Biochemist: The target is a Sigma 54 modulation/S30EA-like ribosomal protein: MPTIEVEVRGEMPPDSAEYARTMVLAVARHARESVLSARVRLTQGRDPKAERSVVARATMDVNGRPARARVAAETTHEAIDLLRNRLDYRLARLEHWRLWPGSMSADPYEQRPGQPKP

The starting nanobody, numbered sequentially along its chain, is: QVQLVESGGGLVQAGGSLRLSCAASGITFRIYEMAWYRQDPGKQRALVARILGPGLTEYDDSVKGRFTISRDNAKNTVHLQMNSLKPEDTAVYYCNAHNLSTREQYWGQGTQVTVSS

Structure prediction before any mutation:
Amino acid sequence: MPTIEVEVRGEMPPDSAEYARTMVLAVARHARESVLSARVRLTQGRDPKAERSVVARATMDVNGRPARARVAAETTHEAIDLLRNRLDYRLARLEHWRLWPGSMSADPYEQRPGQPKP
Amino acid sequence: QVQLVESGGGLVQAGGSLRLSCAASGITFRIYEMAWYRQDPGKQRALVARILGPGLTEYDDSVKGRFTISRDNAKNTVHLQMNSLKPEDTAVYYCNAHNLSTREQYWGQGTQVTVSS
Repeated sequence: MPTIEVEVRGEMPPDSAEYARTMVLAVARHARESVLSARVRLTQGRDPKAERSVVARATMDVNGRPARARVAAETTHEAIDLLRNRLDYRLARLEHWRLWPGSMSADPYEQRPGQPKP
Repeated sequence: QVQLVESGGGLVQAGGSLRLSCAASGITFRIYEMAWYRQDPGKQRALVARILGPGLTEYDDSVKGRFTISRDNAKNTVHLQMNSLKPEDTAVYYCNAHNLSTREQYWGQGTQVTVSS
């Protein structure tokens, strides 16, 4: 089981650290390589009225390779949900890069250039 | 006291639909991975579907495209929409709550689903 550290800065719901830990554990379960550790930082901005004032940041050590994400959202739970999505994306790129060099998230068989259609 | 209470099971004809519901109390619902398991006579419980959050779902191959798991964190409920039911879907269905961090698990009492041909 990976070591997961969660740092909370600012006023947040009391379940924030546990929720973040659980989401990162779920991401780690999907990884093909060992996740050795993760650090998560949740920061509530000084102006809670500001849109997207909650910042969530994470680094996962995926068998020696970092998967990093940073997101901003209006609420802590939303920020953690976005962070989880972004970490999933980062893991897919790490694993895809090994199997599909130079690829992006886009399907390589998508419509050829010059044919953008709604 | 932690309780998971299933409902929505019953008898239905093949091709029909059922919606299972599970109401949770006594836990901080949002931090639990919720799941539905099925149990056939003489067998161990098998995962049907699980959900932790938006986009974090997993389904057994036999139910993909027919079943949809969802959760409502405001009402502390998880649901299984079961469409295009087949006689093979007949089983007792159990609600499960799993805290991935602490490894705590809780189970409901089960609800019978019977699909007639």

Structural biologist: Every structure and binding outcome here is a computed prediction, not an assay measurement.

Biochemist: If you tried R30→E in CDR1 and L100→R in CDR3, what would you anticipate?

Structural biologist: A large predicted decline, with no reliable placement on the target. Binder R30 packs against target Y19 and H77, hydrogen-bonding to the latter, while L100 covers target T22, L25 and A26. Reversing one charge and putting another on that largely nonpolar patch could both hurt.

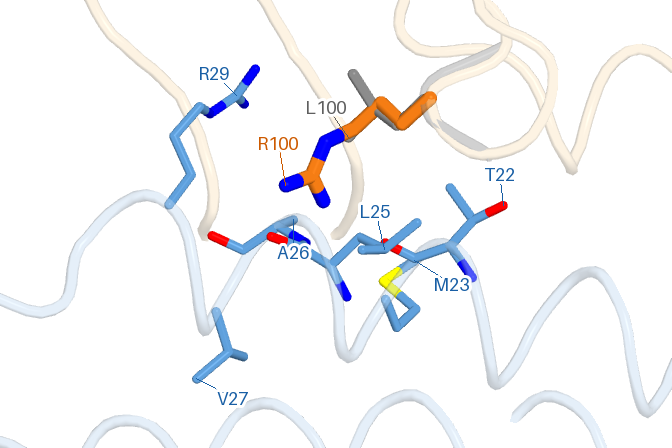
L100→R overlaid on the earlier pose near target T22, L25 and A26, with the old side chain gray, the new orange and target residues blue. Only one of the repeated predictions is pictured each time, with dashes for its possible hydrogen bonds; the text goes by what most predictions agree on, which may be fewer bonds.

Biochemist: Should I expect R50→Q and L56→Y, both in CDR2, to boost binding?

Structural biologist: No, expect a steep predicted decline and an uncertain pose. Glutamine should relieve repulsion from target R29, but may sacrifice R50's packing there. Tyrosine may also disturb L56's fit against target A26 and R84.

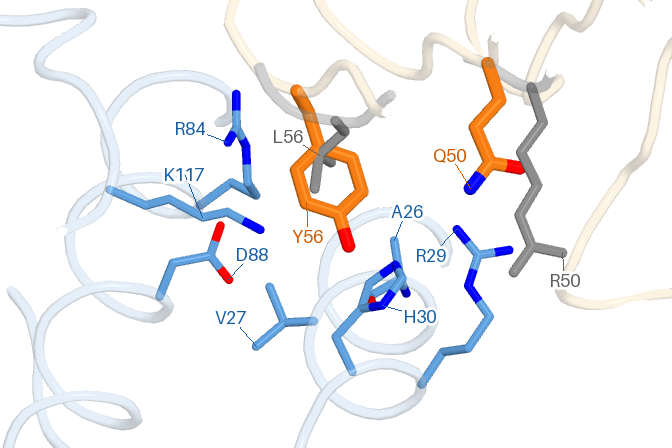
L56→Y and R50→Q with target A26, R29 and R84.

Biochemist: Could R30→S with L56→S weaken the interaction?

Structural biologist: Yes, severely in the prediction, which finds no dependable pose. Serine is probably too short to replace arginine against target Y19 and H77, or leucine against A26 and R84.

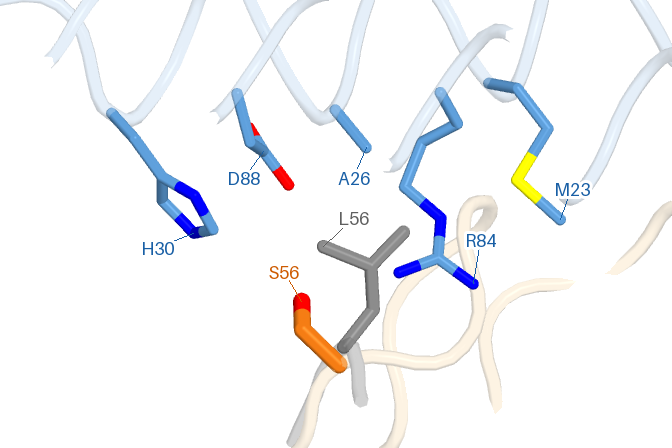
L56→S overlaid on the earlier pose near target A26 and R84.

Biochemist: What would you anticipate from G55→E in CDR2 and R103→E in CDR3?

Structural biologist: A predicted improvement, so this candidate becomes the template. Position 55 grazes target R84, and now N85 too, while 103 still only brushes target M1. Added negative charge may suit the arginine-rich site, but these faint contacts don't explain the gain.

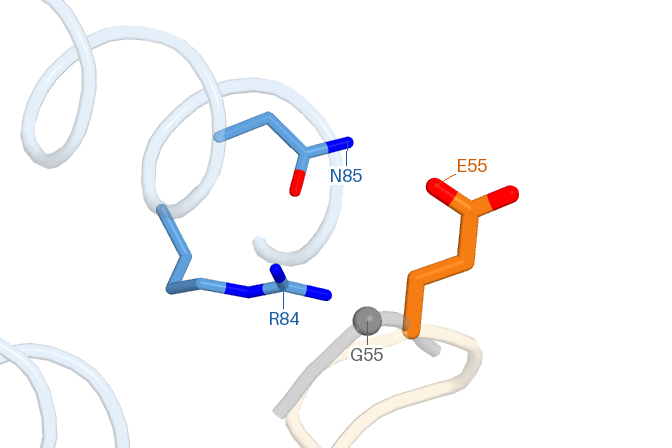
G55→E with target R84 and N85.

Biochemist: Should N99→R and S101→A in CDR3 boost binding?

Structural biologist: No, a decline is predicted. R99 turns a glancing contact with target E18 into a salt bridge, A101 packs on E18, and binder I31 gains target D15. Those gains don't account for the result, though losing serine's hydroxyl and its light contacts might.

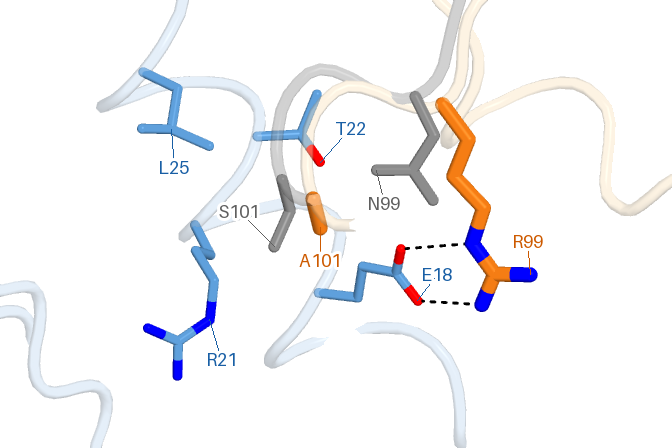
S101→A and N99→R with target E18, R21 and T22.

Biochemist: Could E55→S with N99→R weaken the interaction?

Structural biologist: Unlikely; the prediction strengthens, and this is the new template. R99 both packs and pairs its charge with target E18, binder R30 gains a salt bridge to target D15, and S55 just skims R84. Since R99 appears in both candidates, S101→A looks like the previous liability, although position 55 also differs.

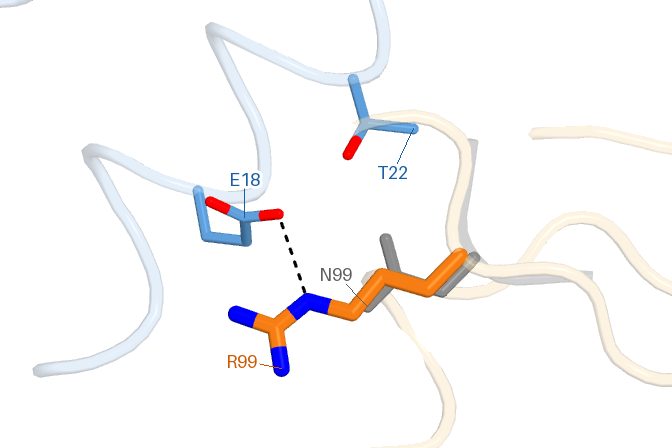
N99→R with target E18 and T22.

Biochemist: What do you anticipate for S55→T and L56→F?

Structural biologist: A predicted improvement, and both replacements join the template. Where L56 rests only on target R84, F56 reaches M23, D81, R84 and N85. T55 makes no lasting contact, so the broad ring is the likelier contributor.

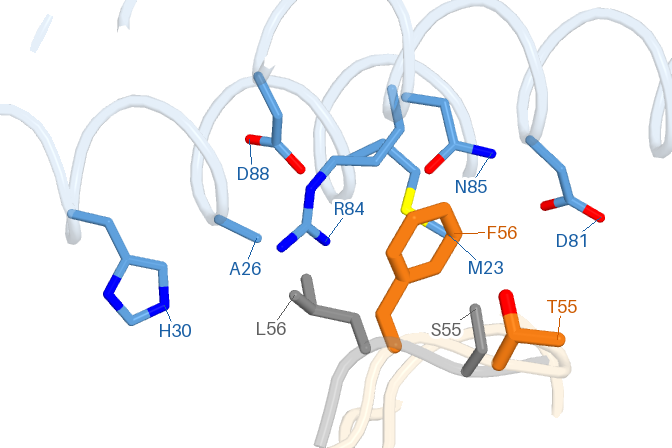
L56→F and S55→T with target M23, D81, R84 and N85.

Biochemist: Should I expect a boost from I31→N in CDR1 with R50→L?

Structural biologist: No, predicted binding falls sharply and the pose is unresolved. Polar asparagine may poorly replace I31's hydrophobic packing on target E18 and Y19. Removing the positive charge beside target R29 doesn't rescue the pair.

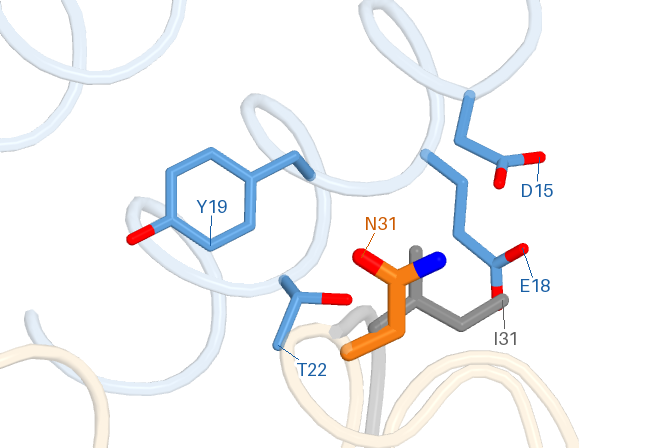
I31→N with target E18 and Y19.

Biochemist: Could S101→P and E103→Q weaken binding?

Structural biologist: Yes, greatly, according to the model, which cannot settle on a pose. In the template, S101 hydrogen-bonds to target E18 and packs on R21, while E103 lies against target M1. Proline removes the hydroxyl and constrains the loop; glutamine removes a charge.

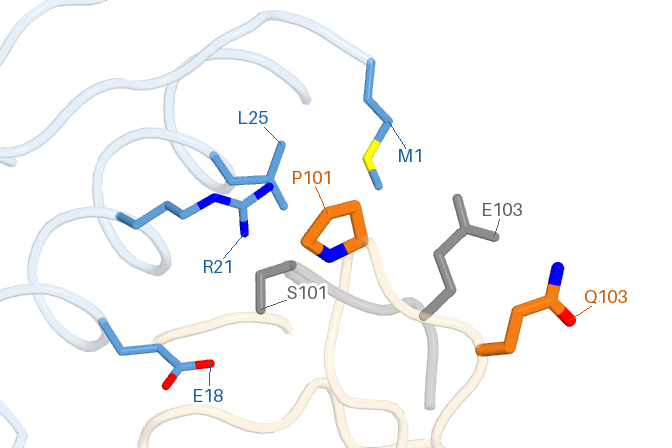
S101→P and E103→Q with target M1, E18 and R21.

Biochemist: What if you tried P54→S in CDR2 with L100→G?

Structural biologist: A large predicted decline, without a trustworthy pose. Glycine has no side chain to cover target T22, L25 and A26, and serine gives up the proline ring that rests on target D81. Both may also loosen their loops.

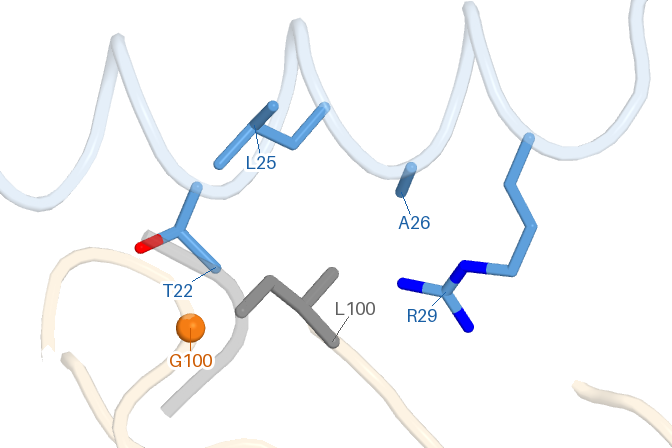
L100→G with target T22, L25 and A26.

Biochemist: Should F56→Y and S101→W boost binding?

Structural biologist: No, expect a predicted decline. W101 spreads over target M1, I4, E18, R21 and L25 and hydrogen-bonds to T22, but the binder shifts. Y56 meets target H30 instead of phenylalanine's partners. Binder L52 trades target M23 for A26, P54 trades D81 for R84, and R30 loses its hydrogen bond to H77. The extra bulk seems to cost the fit elsewhere.

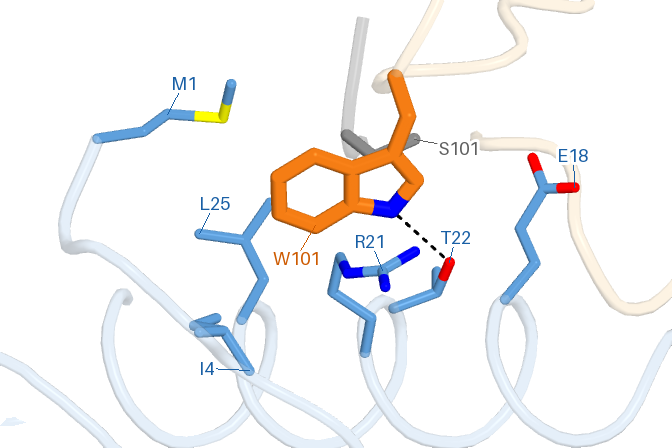
S101→W with target M1, I4, E18, R21, T22 and L25.

Biochemist: Could R30→T with F56→Q weaken the interaction?

Structural biologist: Yes, the predicted loss is large. T30 still touches target H77, but loses that hydrogen bond and Y19, and its link to D15 is only a hydrogen bond. Q56 keeps target R84 and hydrogen-bonds to N85, but leaves M23 and D81. These polar bonds apparently cannot replace the lost salt bridge and packing.

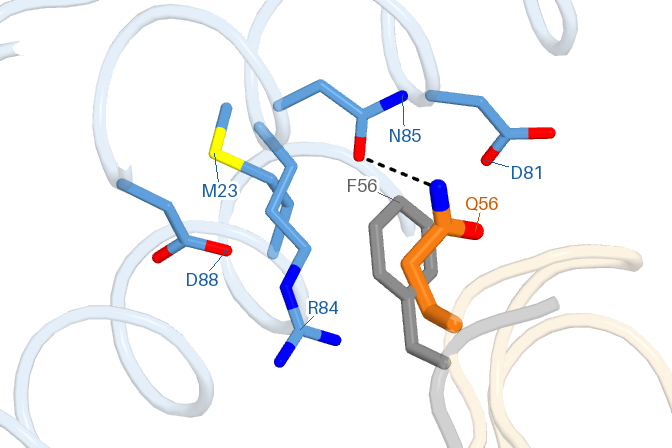
F56→Q with target M23, D81, R84 and N85.

Biochemist: What would you anticipate from T28→I in CDR1 and L100→F?

Structural biologist: A steep predicted decline, with no convincing placement. Binder T28 only grazes target D15, so suspicion falls more on position 100. Phenylalanine is hydrophobic, but may be the wrong shape for target T22, L25 and A26.

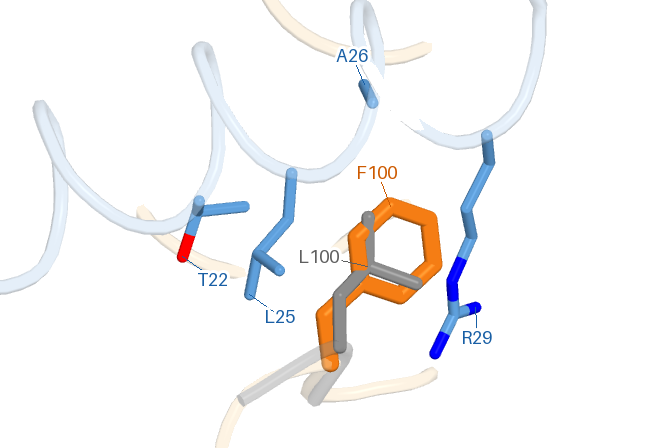
L100→F with target T22, L25 and A26.

Biochemist: Should I expect a boost from T28→F with L100→N?

Structural biologist: No, the prediction is far worse and the pose again undetermined. Asparagine is near leucine's size but polar, probably a poor match for target L25 and A26. A bulky ring near target D15 could contribute too.

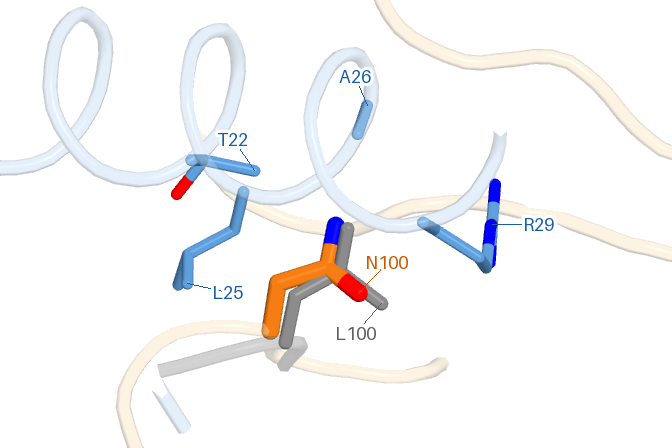
L100→N overlaid on the earlier pose near target T22, L25 and A26.

Biochemist: Could R30→K with G53→S in CDR2 weaken binding?

Structural biologist: Yes, markedly in the model. K30 keeps only its packing on target H77, losing Y19, the hydrogen bond and the D15 salt bridge, so positive charge alone may not suffice. S53 makes only faint contacts, but could disturb the loop: neighboring L52 and P54 leave target M23 and D81.

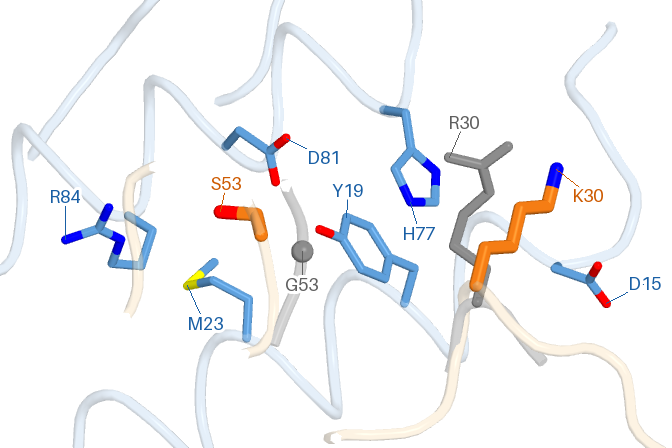
R30→K and G53→S with target D15, Y19, M23, H77 and D81.

Biochemist: What do you anticipate from I31→Y and R50→S?

Structural biologist: A large predicted decline, with the binder's position left uncertain. Tyrosine may be too big for isoleucine's place against target E18 and Y19. Once more, removing the charge facing target R29 brings no rescue.

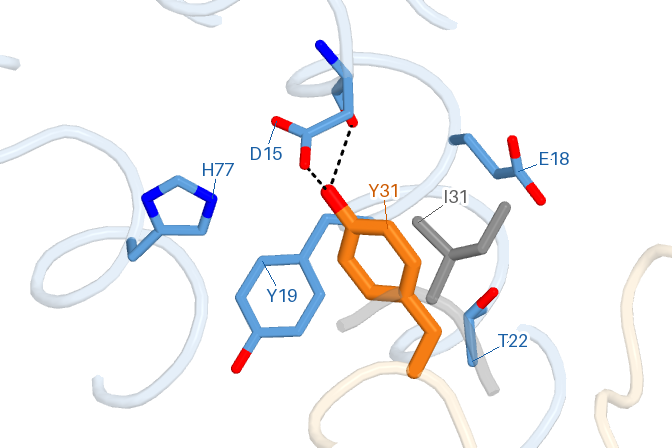
I31→Y with target E18 and Y19.

Biochemist: Should E58→I in CDR2 and R99→H boost binding?

Structural biologist: No, a decline is predicted. I58 loses glutamate's hydrogen bond to target H30. H99, shorter than arginine and mostly neutral, offers target E18 just a hydrogen bond in place of packing and a salt bridge. Target R29 also swaps its salt bridge from binder E33 to E103.

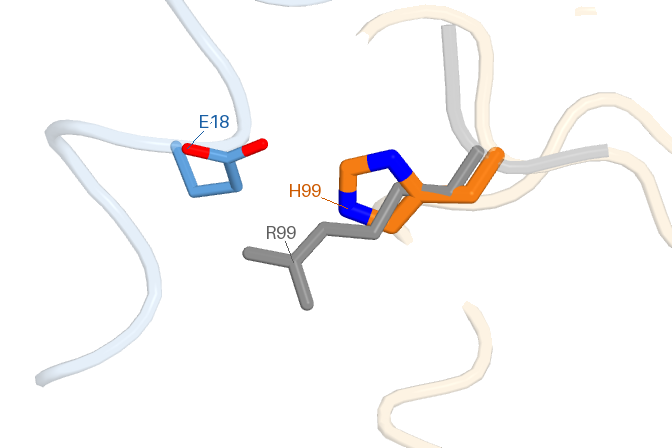
R99→H with target E18.

Biochemist: Which design comes out best overall?

Structural biologist: The template carrying G55→T, L56→F, N99→R and R103→E. Its predicted binding is far better than the starting design's, and its interface is modelled with confidence.

Its sequence is: QVQLVESGGGLVQAGGSLRLSCAASGITFRIYEMAWYRQDPGKQRALVARILGPTFTEYDDSVKGRFTISRDNAKNTVHLQMNSLKPEDTAVYYCNAHRLSTEEQYWGQGTQVTVSS

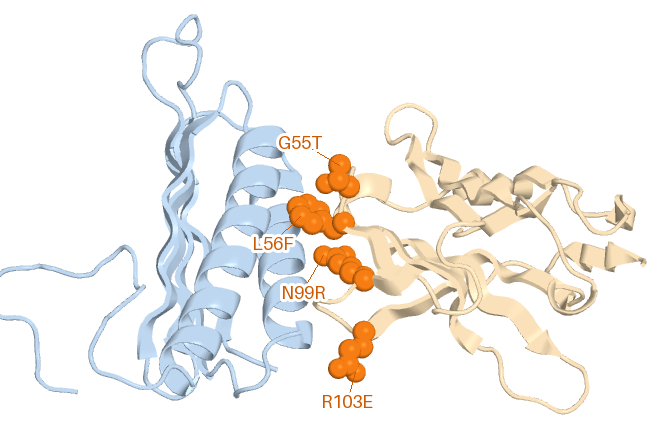
The final complex, target pale blue and binder pale orange, with side chains that differ from the start as orange spheres.

Biochemist: What does this target want from a binder?

Structural biologist: The predictions favor hydrophobic packing on its helices, flanked by matched charges. On the binder, that means leucine at 100 over target T22, L25 and A26, leucine at 52 on T22 and M23, and isoleucine at 31 on E18 and Y19. Phenylalanine at 56 spans target M23, D81, R84 and N85, with binder P54 also on D81.

They favor arginine at 30 for target D15, Y19 and H77, arginine at 99 and a small hydroxyl side chain at 101 for target E18, and glutamates at 33 and 58 for target R29 and H30. Binder E103 rests on target M1, while 55 seems more tolerant.

They disfavor shortening R30, putting polar groups at 31, 56 or 100, and adding bulk at 31, 100 or 101. No candidate replacing R50 improves, despite its like-charged neighbor on the target. Because replacements come in pairs, each single-position preference remains an inference.